Biochemist: A loop tyrosine sits among the greasy side chains of this site on Clostridium 3-oxoacyl-ACP reductase. We start from a 63-residue minibinder.

Target: MISAVIYGAGSGGKKALKVFSSIYNIMCFIDKDKNKDGTYIDNIPVKVLKGNEQLLRNNIVIIGSSFQDAETFVSSIDGVKYIPFSVTRELNNKICLRKYPCNNLLKEHLEECKVLTNRSEMLSLLSKDGIVAEVGVFKGDFSKEILKVAKPKKLYLIDIWEDSKIYNEVLKRFKREIEEGIVEIIKGDSRQELSKFKDKYFDWVYLDTNHDYETPRSELEVCQHKVKNGGVIAGHDYIKFDYTYNERYGVVEAVNEFCVEKNWKFIYLTLECNGFNSYALKKI

Starting binder: MKKAELTIKDKDGEIIAEAEAEDGELTPEDIESAVEKIQENASNPKELEEALLAFLDFIEDNK

Here is the predicted structure of the unmutated complex.
Amino acid sequence: MISAVIYGAGSGGKKALKVFSSIYNIMCFIDKDKNKDGTYIDNIPVKVLKGNEQLLRNNIVIIGSSFQDAETFVSSIDGVKYIPFSVTRELNNKICLRKYPCNNLLKEHLEECKVLTNRSEMLSLLSKDGIVAEVGVFKGDFSKEILKVAKPKKLYLIDIWEDSKIYNEVLKRFKREIEEGIVEIIKGDSRQELSKFKDKYFDWVYLDTNHDYETPRSELEVCQHKVKNGGVIAGHDYIKFDYTYNERYGVVEAVNEFCVEKNWKFIYLTLECNGFNSYALKKI
Amino acid sequence: MKKAELTIKDKDGEIIAEAEAEDGELTPEDIESAVEKIQENASNPKELEEALLAFLDFIEDNK
């Protein structure tokens, strides 16, 4: 197969790997962030740009970043052969559209669903004073809303936090709640960390991690065992497409499949002004 | 025992690439040949996208 490198080791680069690994020999990722140098994505090495520029001349360059300066930089390299990010993005969207499972919800999955105005209203209807988790935290903006509205006895904040600056900001942001024992920060992979909890531990869990199909589907699979009887699995991004970034999501397909296969029903669905809806599920 | 064929054409009907799968497989050499033709013959990003999608679908349908 033709040798290629992926320029950009973020979410766009991971999409490029999934799209192109069957037709190109992906040698490595190239990224400007020196902190990614020597790391791996699916056993593919990440190399910092500085000192590795020759790889961009010696291989087909698959652009894995939506930032305009990435394509401007790569296209300026004399004699370079490259695939624009627009191609990667549209291929990913079309492949996802065909590959993601289509499961129609039945009346039993929806008949008790209440449609709500936003996820703050949804939080106000979830149990208070409970043991709960937010999976996918980023900077902790929604975490503060959970503390304010749901007033949990214990809130676990679970995220991989690849960016240590963001992780340290979260530690500072919740310092008091951590010292009081209300908040516990868990840095790690969502499925691995969730699996460490005893079964029937959480009153509810809120999922807001990756927007593909595979990640939320596997998280739902684990979480079904980690919530108490009558407990709730909630999450975000119940939408098929992110119009801002022109990105096909898989959350709808993952949630719907889970409900059909595992006999879970919607109890809430939000109609957010920005279109990024939240959902809440309960075992039938 | 099964042979499947793919012909990828541009908007003017000119051949961008061809591929053949036998018994549900393409060799690494078949993949390389088709990808080289797509890269050589696609004249713009939209054509490249459509050609690569057609080829990726062909691989999936015949694995």

Structural biologist: That is the target's Tyr24, next to Ile23. The binder's first helix lies against both, while its second reaches the target helix bearing Leu91, Lys94 and Arg98. All structures and binding outcomes here are predictions, with no measurements behind them.

Biochemist: Each trial alters the best binder so far, the reference. What does P45T+L56I do?

Structural biologist: Predicted affinity is lower. In the second helix, Thr45 only grazes the target's Pro84, where proline rested, while Ile56 still meets Ile23. The binder's Leu48 and Leu52 lose Ile83 and Leu91 respectively, suggesting a looser fit.

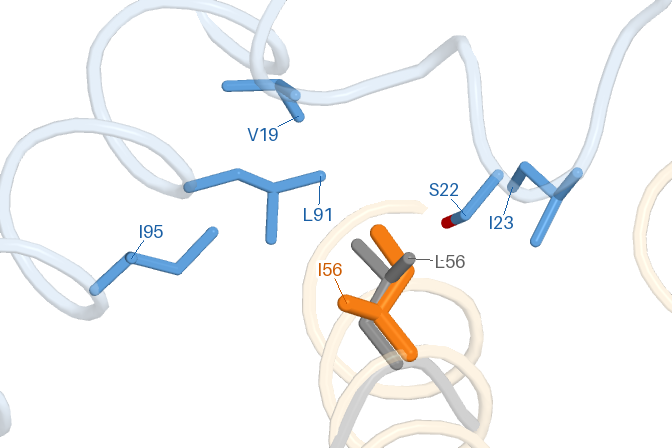
L56I near target Ile23 and Leu91, with the old side chain gray, the new one orange and target residues blue. Only one of the repeated predictions is pictured each time, with dashes for its possible hydrogen bonds; the text follows the consensus of the predictions, so the two can differ.

Biochemist: And E36D+E49K?

Structural biologist: The pair is predicted to be very damaging. Binder Glu36 lay against target Ile2, and Glu49 formed a salt bridge with Lys94. Reversing that charge may hurt, but no reliable binding pose emerges to inspect.

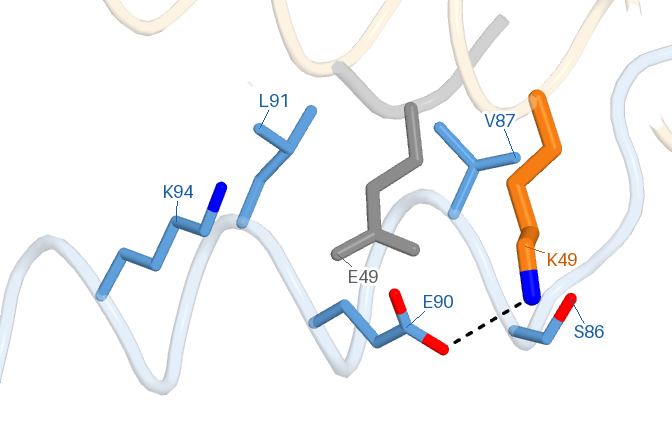
E49K with target Glu90 and Lys94.

Biochemist: What about Q39H+E40D?

Structural biologist: The modelled interface improves, making this the reference. On the first helix, His39 keeps glutamine's hydrogen bond to target Tyr24, and its ring also touches Ile60 and Ile83. Asp40 forms a salt bridge with target Lys81, whereas glutamate had no stable partner. Either swap could contribute.

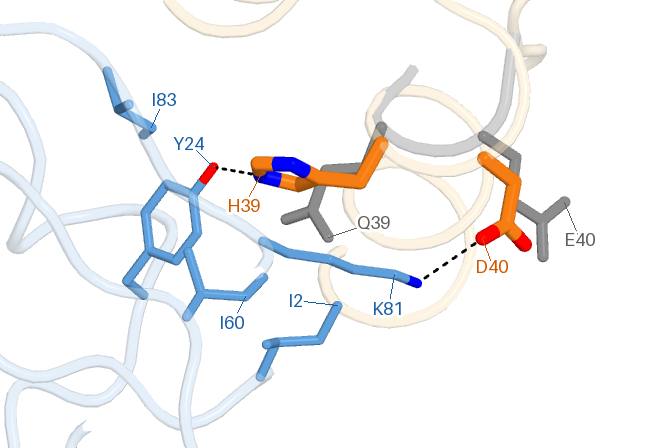
Q39H+E40D with target Tyr24, Ile60, Lys81 and Ile83.

Biochemist: How does P45T+I59V fare?

Structural biologist: It is computed to be favorable, and both swaps carry forward. Val59, late in the second helix, settles against target Ile23, which isoleucine only brushed, so the smaller side chain may fit better. Thr45, like proline, makes only glancing contact, and the binder's Leu52 trades Leu91 for Ile83.

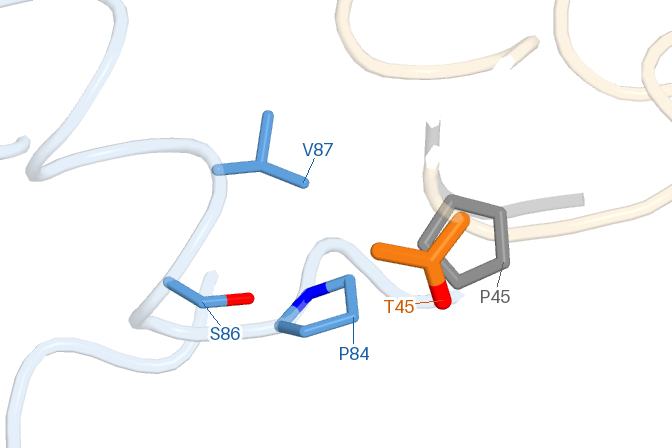
P45T with target Pro84, Ser86 and Val87.

Biochemist: Then L53V+V59T?

Structural biologist: Predicted affinity is much lower. Val53 keeps target Leu91 but exchanges Lys94 for Glu90. Thr59 loses Ile23, perhaps because a hydroxyl suits that nonpolar neighbor poorly. Despite gains elsewhere, the first helix also sheds contacts with target Met1, Ile2 and Tyr24.

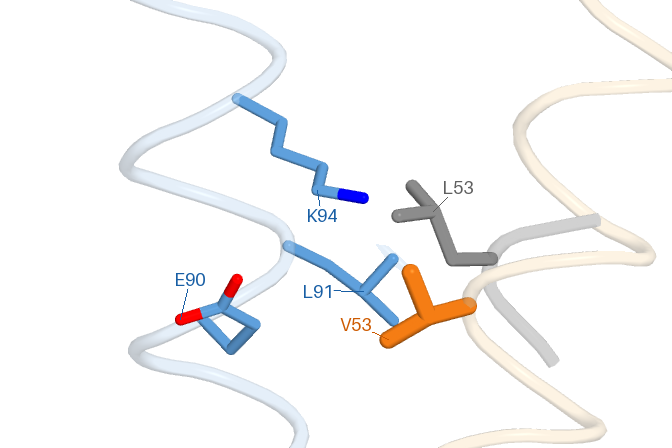
L53V with target Glu90, Leu91 and Lys94.

Biochemist: And E49K+V59I?

Structural biologist: This is predicted to weaken binding. Lys49 bridges to target Glu90, which glutamate would repel, but gives up the bridge to Lys94. The restored Ile59 again only skims Ile23.

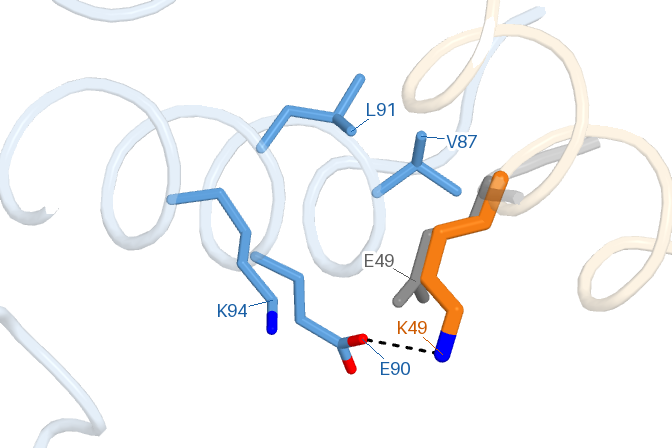
E49K with target Val87, Glu90 and Lys94.

Biochemist: What happens with I31L+E32N?

Structural biologist: The modelled interface deteriorates sharply. Asn32 adds hydrogen bonds to the backbone of target Met1 and Ile2. However, Leu31 keeps only Met1, where isoleucine also reached Ile23, and the binder's Val35 loses Ile23 too. That lost nonpolar contact may outweigh the new bonds.

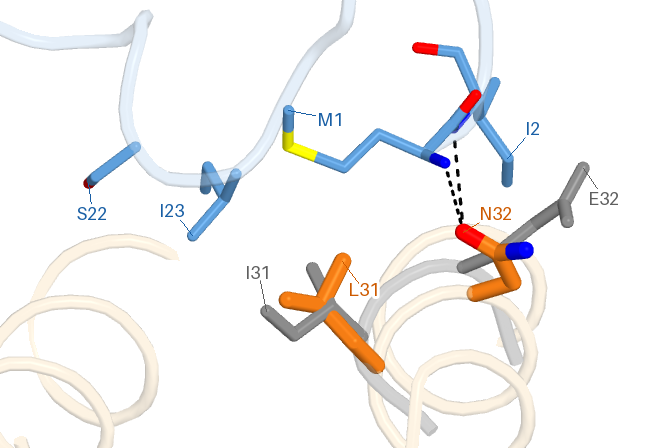
I31L+E32N with target Met1, Ile2 and Ile23.

Biochemist: How about I31E+L48Q?

Structural biologist: It is computed to be strongly unfavorable. Glu31 loses target Ile23 and hardly reaches Met1, plausibly because a charge is ill suited there. Gln48 retains leucine's contact with Ile83 and hydrogen-bonds to the target's Tyr82 backbone, apparently without compensating.

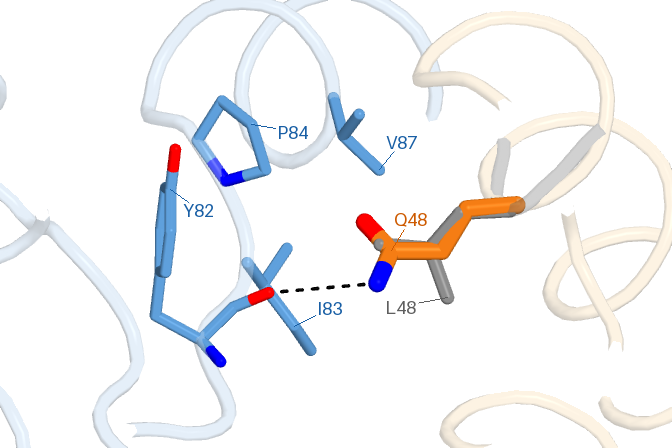
L48Q with target Tyr82 and Ile83.

Biochemist: And H39Q+L53M?

Structural biologist: Predicted affinity is far lower. Gln39 still hydrogen-bonds to target Tyr24 but lacks histidine's contact with Ile83. Met53 keeps leucine's partners, Leu91 and Lys94. Elsewhere, binder Glu32 loses Met1, Leu52 loses Ile83 and Glu49 loses its salt bridge, so the cost seems widely spread.

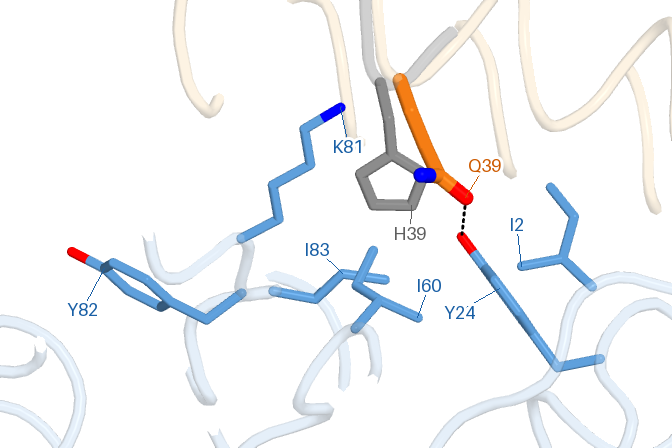
H39Q with target Tyr24, Ile60 and Ile83.

Biochemist: What of E32W+E60Q?

Structural biologist: These swaps are predicted to weaken binding greatly. Binder Glu32 lay against target Met1 and Ile2, while Glu60 only grazed Arg98. Tryptophan might be too bulky there, but the variant has no trustworthy placement to show it.

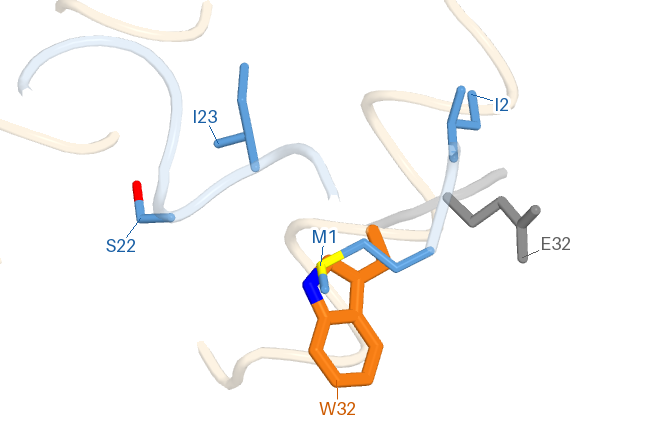
E32W with target Met1 and Ile2.

Biochemist: And E49K+L56M?

Structural biologist: The combination is computed to be unfavorable. Met56 adds target Val19 to leucine's Ile23 contact. Lys49 bridges to Glu90 but sits near the like-charged Lys94. Every trial with this lysine has fallen behind, which implicates it, though it never appears alone.

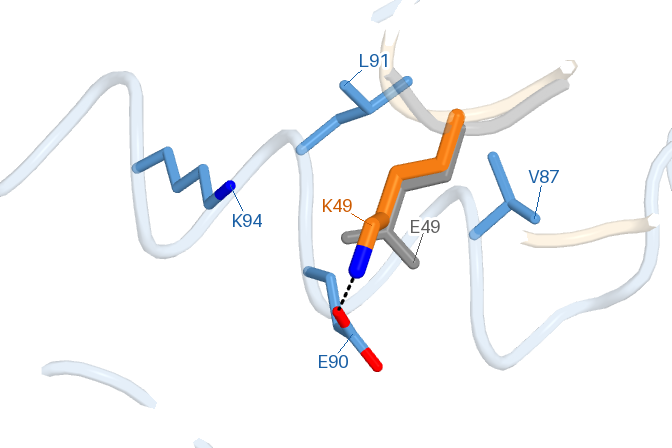
E49K with target Glu90, Leu91 and Lys94.

Biochemist: What does L48F+L53D give?

Structural biologist: It is predicted to be severely damaging, with no dependable pose. The binder's Leu48 covered target Ile83, and Leu53 covered Leu91 and Lys94. A ring might crowd the former spot, and aspartate would bring charge against Leu91.

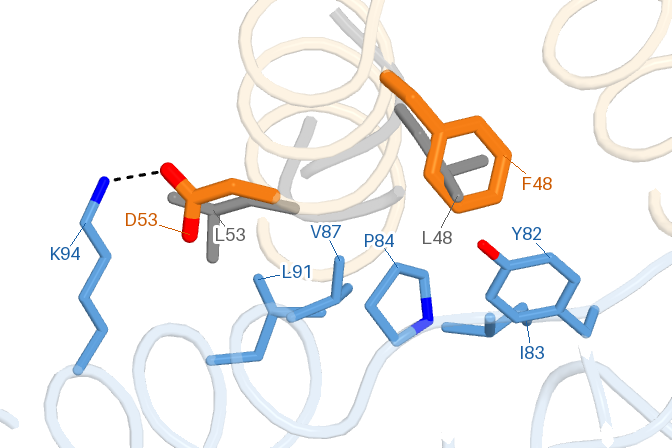
L48F+L53D with target Ile83, Leu91 and Lys94.

Biochemist: And L48A+L53Q?

Structural biologist: Predicted affinity is much lower, and the binding geometry is again uncertain. Alanine shortens the side chain facing target Ile83, while glutamine puts an amide near Leu91. Reduced nonpolar burial is a plausible cause.

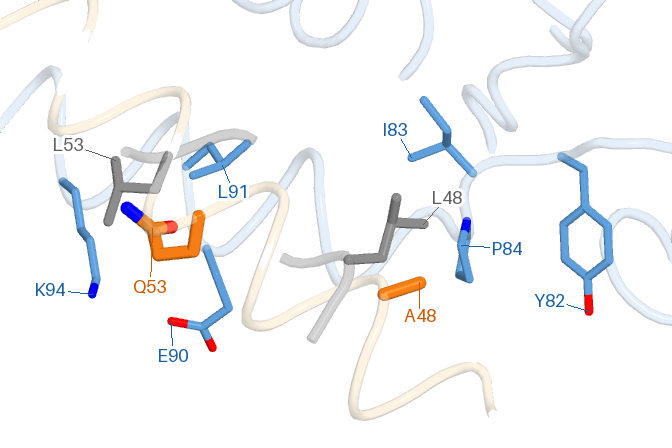
L48A+L53Q with target Ile83, Leu91 and Lys94.

Biochemist: How about L53Y+D57M?

Structural biologist: This is predicted to strengthen binding and becomes the reference. Tyr53 offers a broad ring to leucine's partners, target Leu91 and Lys94. Met57 gives up aspartate's salt bridge to lie along Ile95 and Arg98, while the binder's Asp61 takes over the bridge to Arg98. The pair probably buries more surface while keeping that charge matched.

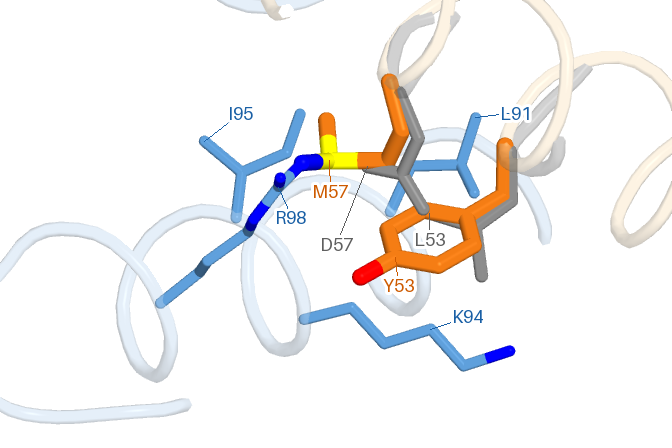
L53Y+D57M with target Leu91, Lys94, Ile95 and Arg98.

Biochemist: Then M57E+K63Y?

Structural biologist: The modelled interface deteriorates. Binder Glu57 and Glu60 bridge to target Arg98, and Tyr53 hydrogen-bonds to it. Yet methionine's Ile95 contact goes, as do Asp61's bridge and Leu52's contact with Tyr24. The terminal residue has no lasting contact as either lysine or tyrosine, so nonpolar bulk at 57 seems worth more than another charge.

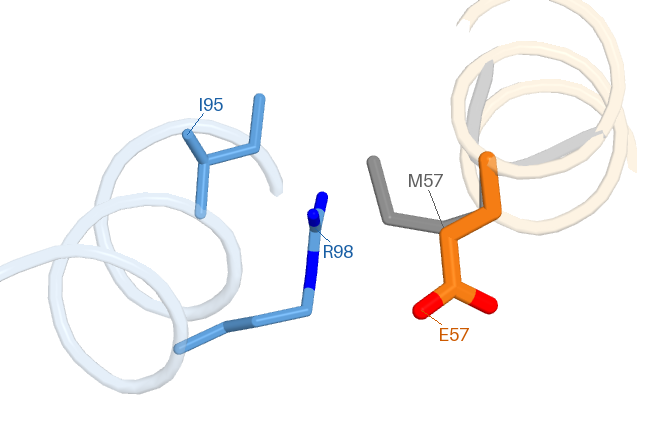
M57E with target Ile95 and Arg98.

Biochemist: And I31Y+H39L?

Structural biologist: It is computed to be highly unfavorable. Tyr31 loses target Met1 and only skims Ser22 and Ile23. Leu39 keeps Ile60 and Ile83 but cannot hydrogen-bond, and it loses Tyr24 altogether. The binder's Leu48 and Leu52 also slip off Ile83 and Tyr24. Either swap could be responsible.

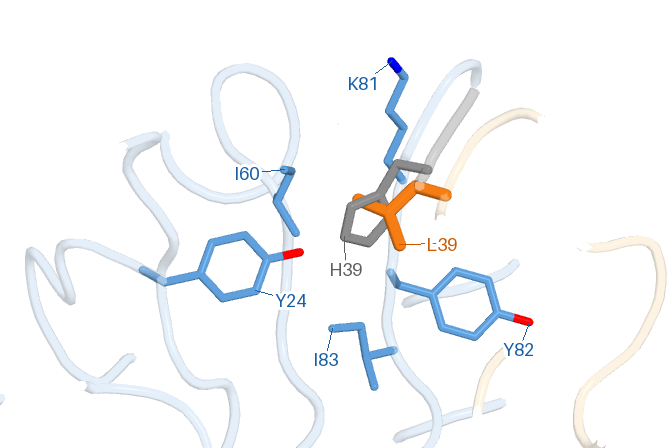
H39L with target Tyr24, Ile60 and Ile83.

Biochemist: What about V35I+T45G?

Structural biologist: Predicted affinity is far lower. Binder Val35 nestled among target Ile2, Ile23 and Tyr24, whereas Ile35 merely brushes Tyr24 and Ile60, suggesting little room for an extra carbon. Gly45 loses threonine's light contacts and may also loosen the helix.

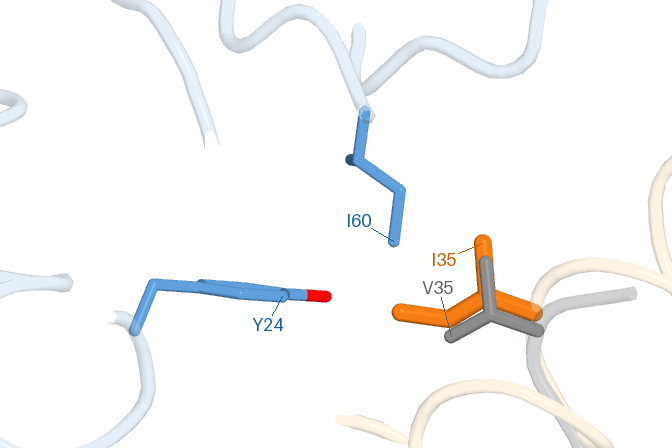
V35I with target Tyr24 and Ile60, the old binder overlaid on the new pose.

Biochemist: Which design comes out best overall?

Structural biologist: The one carrying Q39H+E40D+P45T+L53Y+D57M+I59V. Its interface is modelled with confidence, and its predicted affinity is much higher than the starting binder's.

Final binder: MKKAELTIKDKDGEIIAEAEAEDGELTPEDIESAVEKIHDNASNTKELEEALYAFLMFVEDNK

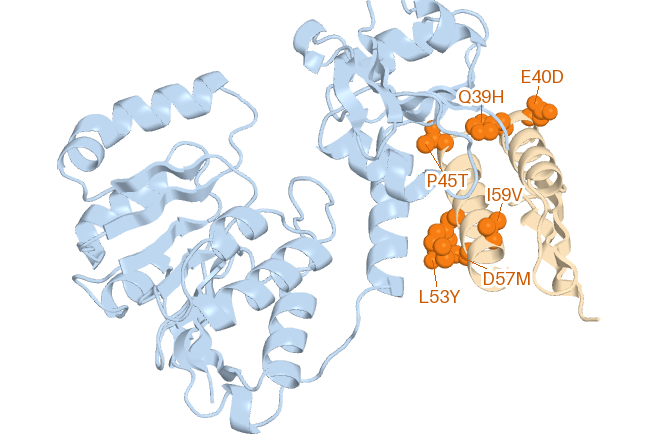
The final complex, with the target pale blue, the binder pale orange and side chains changed from the start as orange spheres.

Biochemist: So what does this target want from a binder?

Structural biologist: The predictions favor closely fitted nonpolar side chains around the target's Ile23: binder Ile31, Val35, Phe55, Leu56 and Val59. Target Tyr24 and Ile83 are covered by the binder's Leu52 and His39, whose ring combines packing with a hydrogen bond, and Leu48 adds to the cover on Ile83. Along target Leu91 and Ile95, they favor an aromatic ring at binder position 53 and a long nonpolar chain at 57. Acids suit the surrounding positive charges, with binder Asp40 facing Lys81, Glu49 facing Lys94 and Asp61 facing Arg98, while Glu32 rests against the target's N-terminus.

Because the swaps come in pairs, individual preferences remain inferences. Still, the predictions argue against lysine at binder position 49, replacing Ile31 or Leu48, enlarging Val35, losing the hydrogen bond at 39, and putting small or strongly polar side chains at 53. Above all, they discourage trading snug nonpolar contact for extra hydrogen bonds or salt bridges.